Side-chain recognition between a minibinder and an McjB domain protein

The target was the microcin J25-processing protein McjB C-terminal domain-containing protein from Bacillus.

Target sequence: MKKRALVKNHEYFTTVHAFVRMMLLNYDFEEAYEKIAIHLFPLYASAKQRGAGLLDIDELHRNGEYLYSLDEDDHLVTSCVSIALTIQSILFSNGSDADLMIGVKKIDDKLFSHAWVQMENGKSIDPNHKNKNLKVLQTYKMSAYAERWVLSLV

Starting minibinder sequence: MSKEEREKLEAYEEILRFIMKFYDTDDEEEKKLQKEAIDVIEGGDDYDLDELLKLLNKMYKVVE

The predicted pose of the binder on its target:
Amino acid sequence: MKKRALVKNHEYFTTVHAFVRMMLLNYDFEEAYEKIAIHLFPLYASAKQRGAGLLDIDELHRNGEYLYSLDEDDHLVTSCVSIALTIQSILFSNGSDADLMIGVKKIDDKLFSHAWVQMENGKSIDPNHKNKNLKVLQTYKMSAYAERWVLSLV
Amino acid sequence: MSKEEREKLEAYEEILRFIMKFYDTDDEEEKKLQKEAIDVIEGGDDYDLDELLKLLNKMYKVVE
């Protein structure tokens, strides 16, 4: 009954997520995002050269659900950003240039915000299923942030 | 943050990049080293900078 039915590669996902949370705690979001994008760009470029990685989308979704299940504190907004960024980072490092989506809606004069991933083919990865009827305020693409730095070379 | 803290963070960043590089690899050396690196990161503050740098040296030697 314990955690024997854990999702394949859960240690990998929790490790990446822990690092992403550490970055978000030590830097503001834009700086953390840029640093991650630049740091992972060599992996992205290499994976693109070899062809897209063989990522199992169900594995991404199930590990996203697992990460949400570990969040016992009332930090859902922070958790959704860190989990979405983790999934995006893993996709990017394997050659997939997905979008980090930030959306909002207003419920009874209170702002609800949410973060998730949208694949290049238009499919969303939103493990807690809260992206319905949100207005997208911002999207972030790691290649765009990393390419600004790379294009400044030479 | 202190200089030592920044150097450890930079080492962790590089170790993580190798962990992500070795995702789903078929190479047995890379699998073994990825598992070692995951265990180090999960150990948190139990490792000093010299131990992190030793791991990075192993990881550099394994890549082509």
């Amino acid at each position: 009954m314990k955690k024997r039915a854990l999702v394949k590669n859960h240690e990998y996902f929790t490790t990446v997520h822990a690092f992403v949370r550490m970055m978000l705690l030590n830097y503001d979001f834009e700086e953390a995002y840029e640093k991650i994008a630049i740091h992972l760009f060599p992996l992205y470029a290499s994976a693109k050269q070899r062809g897209a990685g063989l990522l199992d989308i169900d594995e991404l979704h199930r590990n996203g659900e697992y990460l949400y299940s570990l969040d016992e504190d009332d930090h859902l907004v922070t958790s959704c950003v860190s989990i979405a960024l983790t999934i995006q980072s893993i996709l990017f490092s394997n050659g997939s240039d997905a979008d980090l989506m930030i959306g909002v809606k207003k419920i009874d004069d209170k702002l609800f915000s949410h973060a998730w991933v949208q694949m290049e083919n238009g499919k969303s990865i939103d493990p807690n299923h809260k992206n319905k009827n949100l207005k997208v305020l911002q999207t972030y693409k790691m290649s765009a942030y990393a390419e600004r730095w790379v294009l400044s070379l030479v | 943050m202190s200089k030592e803290e920044r150097e450890k963070l930079e080492a962790y960043e590089e170790i993580l990049r190798f962990i992500m590089k070795f995702y789903d690899t078929d190479d047995e050396e890379e699998k073994k080293l990825q598992k070692e690196a995951i265990d180090v990161i999960e150990g948190g503050d139990d490792y000093d900078l010299d131990e992190l740098l030793k791991l990075l040296n192993k990881m550099y030697k394994v890549v082509e």

All structures and binding outcomes described here were computed predictions rather than measurements.

The first trial made the mutation Tyr23Val in a loop of the starting design, which served as the template. The tyrosine had rested against target Tyr12 and Leu55 and hydrogen-bonded to Glu59. Predicted affinity fell. The variant could not be placed reliably on the target, perhaps because the short, branched valine was a poor substitute for a broad aromatic ring.

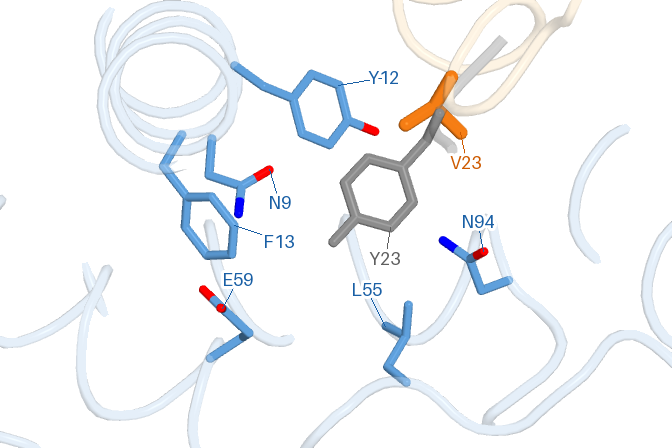
Tyr23Val near target Tyr12, Leu55 and Glu59, with the old side chain in gray, the new one in orange and target residues in blue. Here and below, any dashes link polar atoms that lie close in one sampled model; the text follows the consensus of the predictions, so the two can differ.

Leu16Gly removed a side chain in the binder's first helix that had lain against target Val16 and Phe19. The computed verdict on binding was neutral, and the template was unchanged. Glycine only grazed Phe19, but contacts shifted elsewhere. Binder Glu13 traded target Phe19 for a hydrogen bond to Tyr27, binder Met20 and Ile38 reached target Phe19 and Glu11 respectively, and binder Met1 and Arg17 left target Asn26 and Leu43. This rearrangement may have offset the missing leucine.

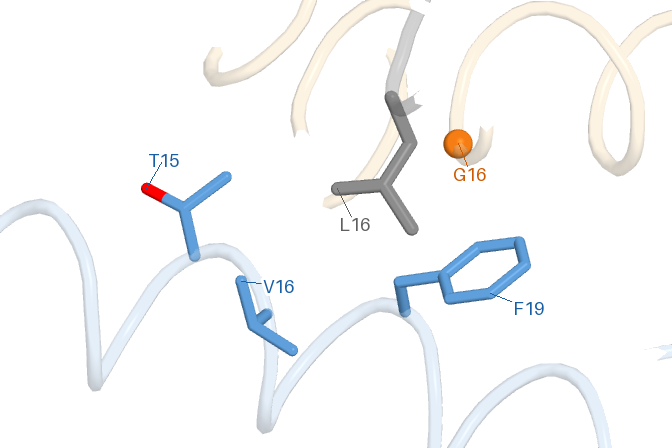
Leu16Gly beside target Thr15, Val16 and Phe19.

In the second helix, Ile41Val shortened a residue that touched target Thr15. All told, the variant was predicted to bind about as well as the template, and it was not adopted. Valine still met Thr15, so the extra carbon of isoleucine apparently added little.

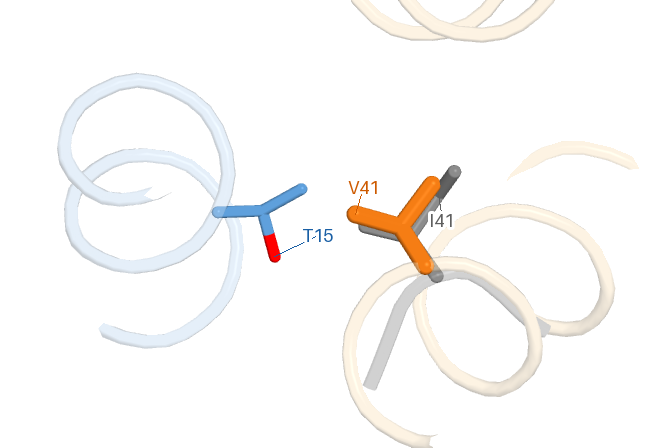
Ile41Val beside target Thr15.

Glu13Ile replaced an acid in the first helix that lay against target Phe19, Met23 and His39, with a backbone hydrogen bond to His39. The modelled effect on complex formation was negligible, and the template stood. Isoleucine kept the same neighbors without the hydrogen bond, while binder Glu10 gained a salt bridge with target Lys35. This largely nonpolar patch did not seem to require a negative charge.

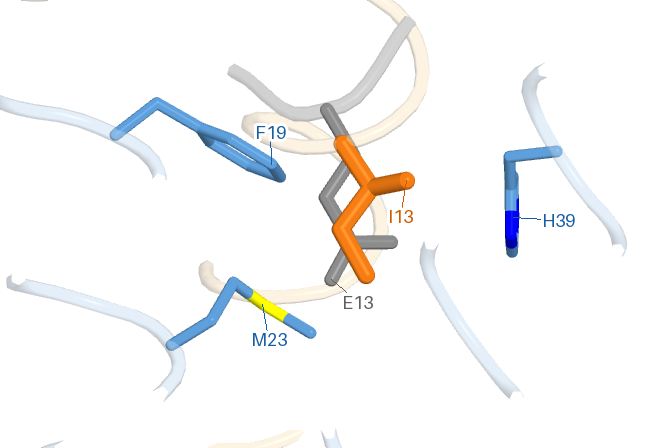
Glu13Ile among target Phe19, Met23 and His39.

The next trial combined Met20Gln with Tyr23Trp. Met20, in the first helix, had been nestled among target Tyr12, Val16, Leu40, Ser89, Ile90 and Ser93, and Tyr23 had touched target Tyr12, Leu55 and Glu59. The variant was dropped, with weaker predicted binding. No dependable arrangement of the complex emerged. A polar amide may have been unwelcome in the methionine's mostly hydrophobic pocket, but the two mutations could not be judged separately here.

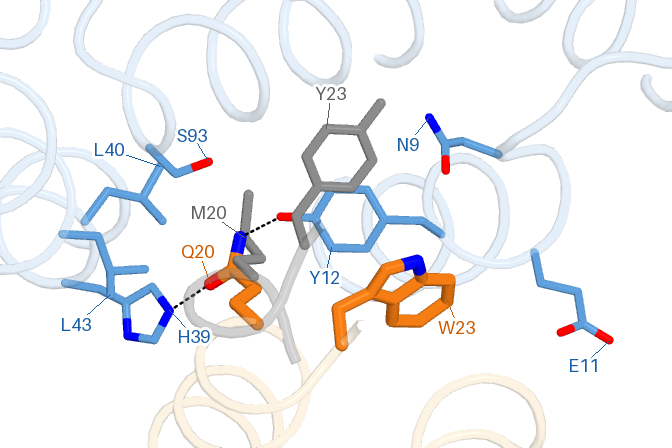
Met20Gln and Tyr23Trp, with target residues including Tyr12, Leu40, Leu43 and Ser93.

Met20Val changed only the residue in that pocket, which lay between target Tyr12, Leu40 and Ile90. Computed affinity declined relative to the template, and the variant's position on the target was uncertain. Since valine is also nonpolar, the pocket probably called for the length and flexibility of methionine as well as its hydrophobicity.

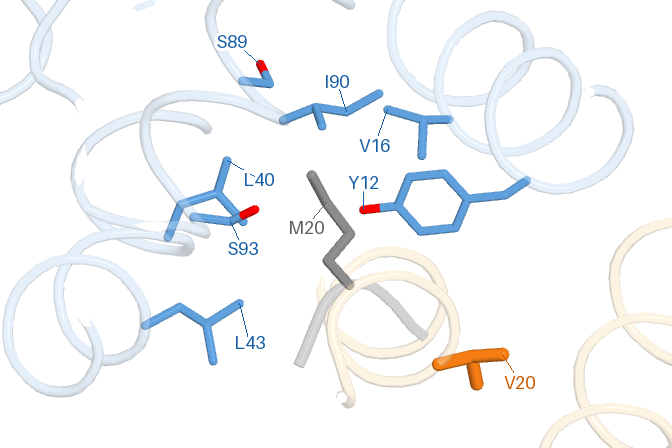
Met20Val laid onto the template's pose, among target Tyr12, Val16, Leu40 and Ile90.

Glu13Lys reversed the charge of the binder residue facing target Phe19, Met23 and His39. The predicted verdict was unfavorable, and no trustworthy binding mode was found. Because both glutamate and isoleucine had been accommodated, the positive charge was the likely difficulty, possibly through its nearness to target Lys35 and His39.

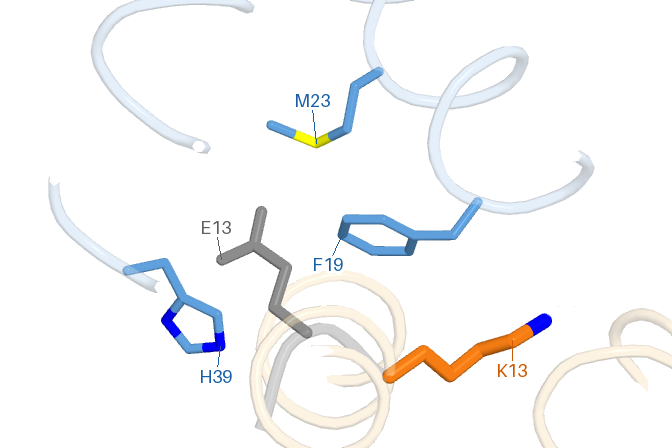
Glu13Lys laid onto the template's pose, beside target Phe19, Met23 and His39.

Glu42Arg reversed a charge in the second helix, where the glutamate had sat close to another acid, target Glu11. On balance the variant was predicted to bind more strongly, and it became the template. Arginine formed a hydrogen bond with target Thr14. The gain plausibly came from exchanging an electrostatic repulsion for a favorable polar contact.

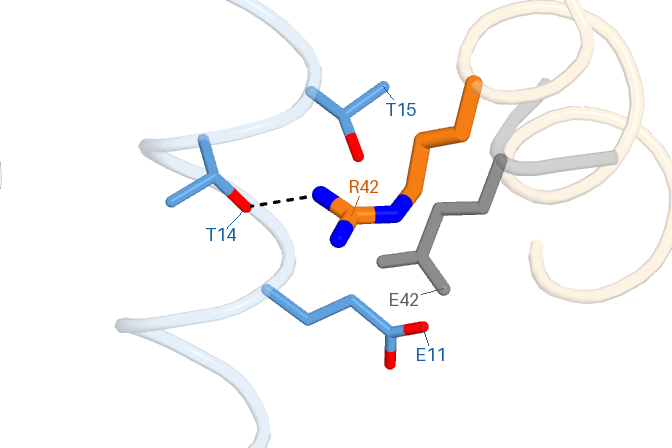
Glu42Arg near target Glu11, Thr14 and Thr15.

Tyr23Trp was then tried alone. In this template the loop tyrosine touched target Tyr12 and Leu55, without the earlier bond to Glu59. The computed consequence for complex formation was a large loss, and the variant had no reliable placement. As smaller valine had also fared poorly, the site seemed sensitive to the shape of the side chain.

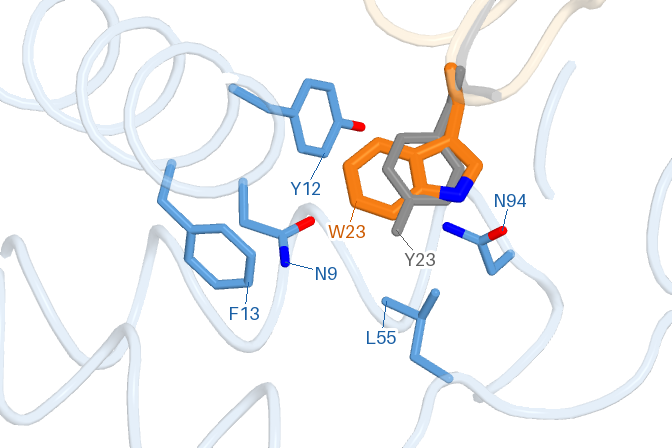
Tyr23Trp near target Asn9, Tyr12, Phe13 and Leu55.

Met20Ile was paired with Arg42Ser. The methionine had contacted target Tyr12, Val16, Leu40, Ser89 and Ile90, and the arginine had hydrogen-bonded to Thr14. This variant was discarded, its predicted binding far weaker and its bound geometry unresolved. Isoleucine branches close to the backbone, like valine, and serine might have been too short to reach Thr14. Either or both could have been responsible.

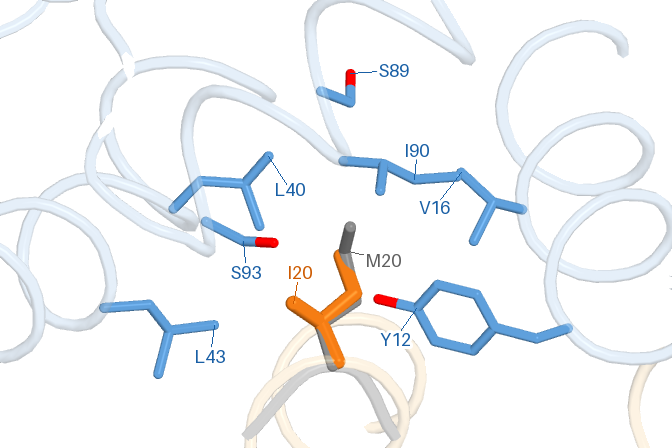
Met20Ile laid onto the template's pose, among target Tyr12, Val16, Leu40 and Ile90.

Arg42His exchanged the binder's hydrogen-bond partner for target Thr14 for a compact ring. Predicted affinity stayed about level, so arginine was retained. Histidine leaned on Thr14 and hydrogen-bonded to target Thr15 instead. Since histidine is mostly uncharged at neutral pH, the position seemed to need a polar, non-acidic partner for the threonines more than a positive charge.

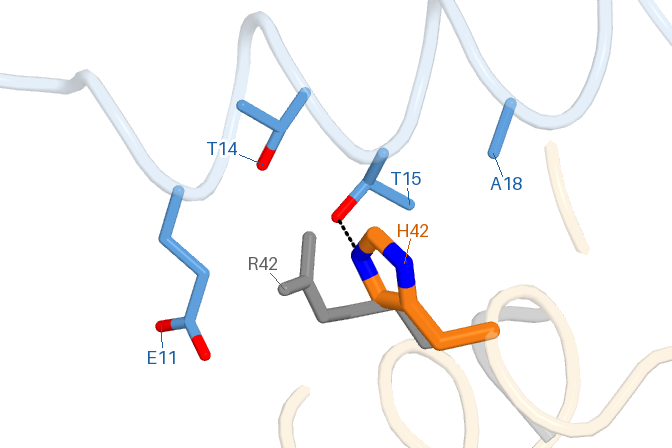
Arg42His near target Glu11, Thr14, Thr15 and Ala18.

Met20Val and Tyr23Trp were next made together, altering the pocket residue beside target Val16, Leu40 and Ile90 and the loop residue beside Leu55. Both had also touched target Tyr12. The computed verdict was strongly unfavorable, with no credible docked structure. Each mutation had been detrimental alone, and there was no sign that a larger residue at one site could make up for a smaller one at the other.

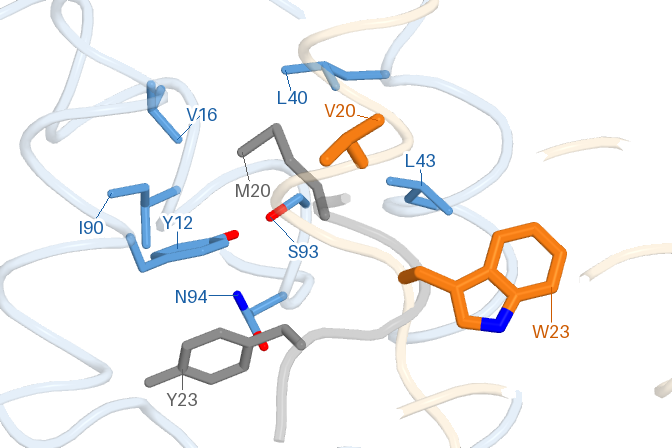
Met20Val and Tyr23Trp laid onto the template's pose, with target Tyr12, Val16, Leu40, Ile90 and Asn94.

Glu5Lys changed a residue near the start of the first helix that had made no consistent contact with the target. Overall, the variant was predicted to bind much more strongly, and it became the template. Lysine formed a hydrogen bond to target Asn26, as its long chain and donor amine are suited to do. That bond hardly explained so large a gain, and removing an acid from an acid-rich binder may also have mattered.

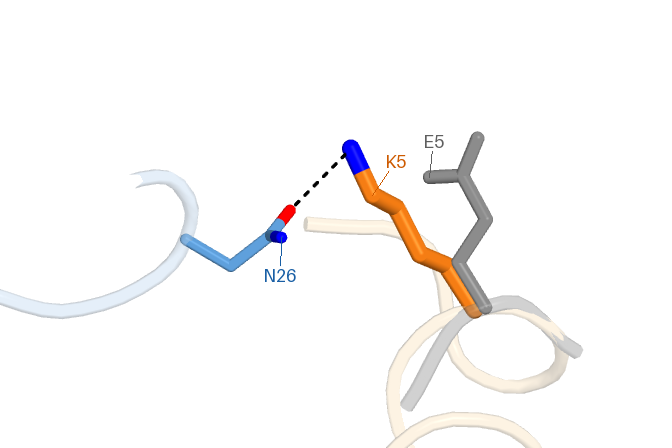
Glu5Lys beside target Asn26.

Tyr23Trp was tested in this new setting, where the tyrosine touched only target Tyr12. The modelled effect on complex formation was a loss. This time the complex was well defined, with tryptophan against target Glu11 and Tyr12. However, binder Glu13 lost contact with target Lys35, and the binder's own Lys35 lost a salt bridge to target Glu11, although binder Asp39 also moved clear of that acid. The bulkier ring may have gained its contact by disturbing others.

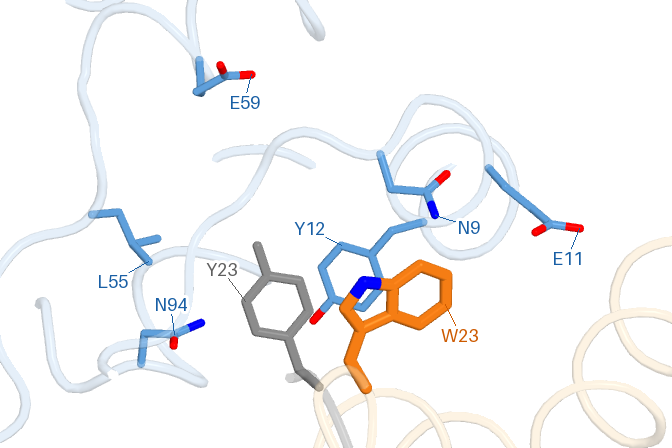
Tyr23Trp with target residues including Glu11, Tyr12, Leu55 and Glu59.

Glu13Met was combined with Arg42His. The glutamate had lain against target Phe19, Met23, Lys35 and His39, hydrogen-bonding to the last, and the arginine had bonded to Thr14. The variant was kept as the template, with stronger predicted binding. Methionine retained the glutamate's neighbors, and binder Glu10 now supplied a hydrogen bond to target His39. Histidine lay against target Thr14 and Thr15 and bonded to Thr15, while binder Asp39 was no longer near target Glu11. A flexible nonpolar chain may have suited the Phe19 and Met23 surface. Arg42His had been neutral in an earlier template, but Glu13Met was never tested alone, so the credit belonged to the pair.

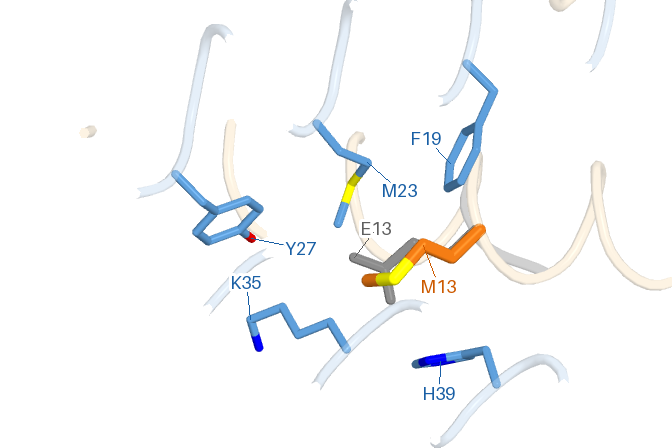
Glu13Met among target Phe19, Met23, Tyr27, Lys35 and His39.

Leu9Ala truncated a residue in the first helix that had pressed against target Met22, Asn26 and Tyr27. Predicted affinity fell sharply. Alanine reached only Tyr27, suggesting that a large nonpolar side chain was needed to cover this patch and anchor that end of the helix.

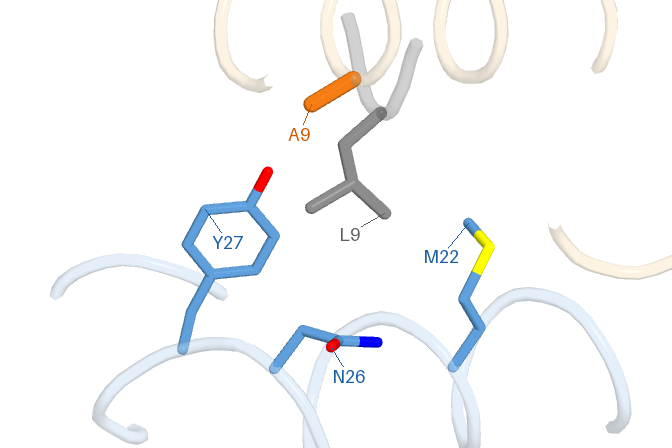
Leu9Ala beside target Met22, Asn26 and Tyr27.

Leu9Met was made together with Tyr23Trp, replacing the leucine against target Met22, Asn26 and Tyr27 and the tyrosine against target Tyr12. The computed verdict was neutral, and the template was retained. Methionine kept the leucine's partners and added target Met23, while tryptophan touched target Glu11 and Tyr12. Binder Ile19 shifted from target Tyr12 to Thr15, and binder Ile41 reached target Ala18. Methionine might have offset a cost of tryptophan, but neither was tested alone in this template.

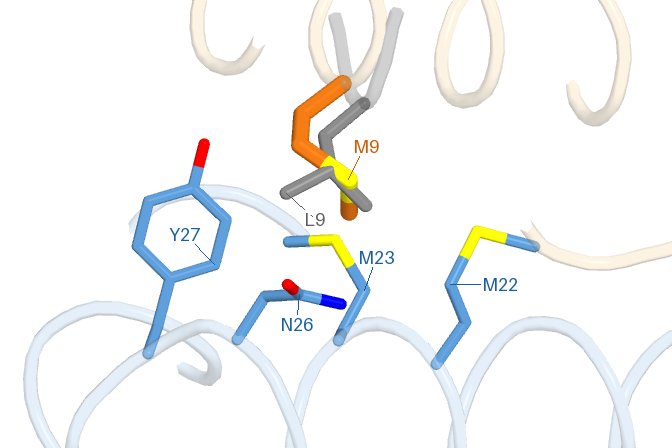
Leu9Met beside target Met22, Met23, Asn26 and Tyr27.

The best design overall carried Glu5Lys, Glu13Met and Glu42His, the last reached by way of arginine. It was predicted to bind far better than the starting design, through a confidently modelled interface.

Final minibinder sequence: MSKEKREKLEAYMEILRFIMKFYDTDDEEEKKLQKEAIDVIHGGDDYDLDELLKLLNKMYKVVE

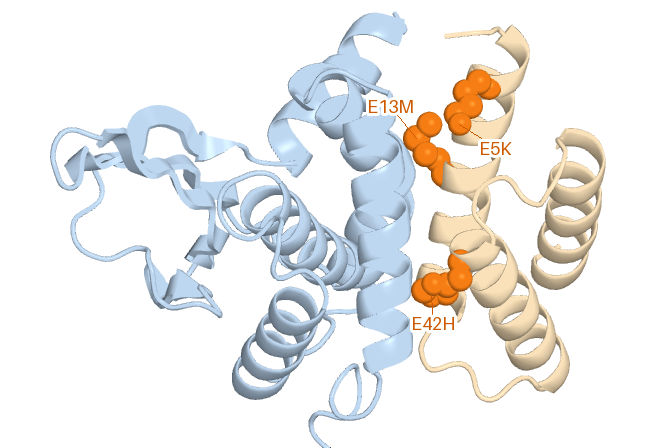
The final complex, with the target in pale blue, the binder in pale orange and the side chains that differ from the start as orange spheres.

For this target, the predictions favored a binder whose first helix presented long nonpolar side chains. Position 9 needed bulk, such as leucine, against target Met22, Asn26 and Tyr27. Position 20 favored methionine in the pocket formed by target Tyr12, Leu40, Ile90 and Ser93, as every variant that replaced it fared worse. Position 13, facing target Phe19 and Met23, accepted glutamate or isoleucine and held methionine in the best design. Just beyond the helix, tyrosine was preferred at position 23, against target Tyr12. Positions 16 and 41 tolerated the smaller residues tried.

Around this core, the predictions favored arginine or histidine at position 42, beside target Thr14 and Thr15, and lysine at position 5, although its bond to target Asn26 did not persist in the final model. Binder Glu10 and Asp24 added salt bridges to target Lys35 and Arg4, but were not tested by mutation. The choices to avoid were glutamate at positions 5 and 42, alanine at 9, lysine at 13, valine and probably other branched or polar replacements at 20, and valine or, in most settings, tryptophan at 23.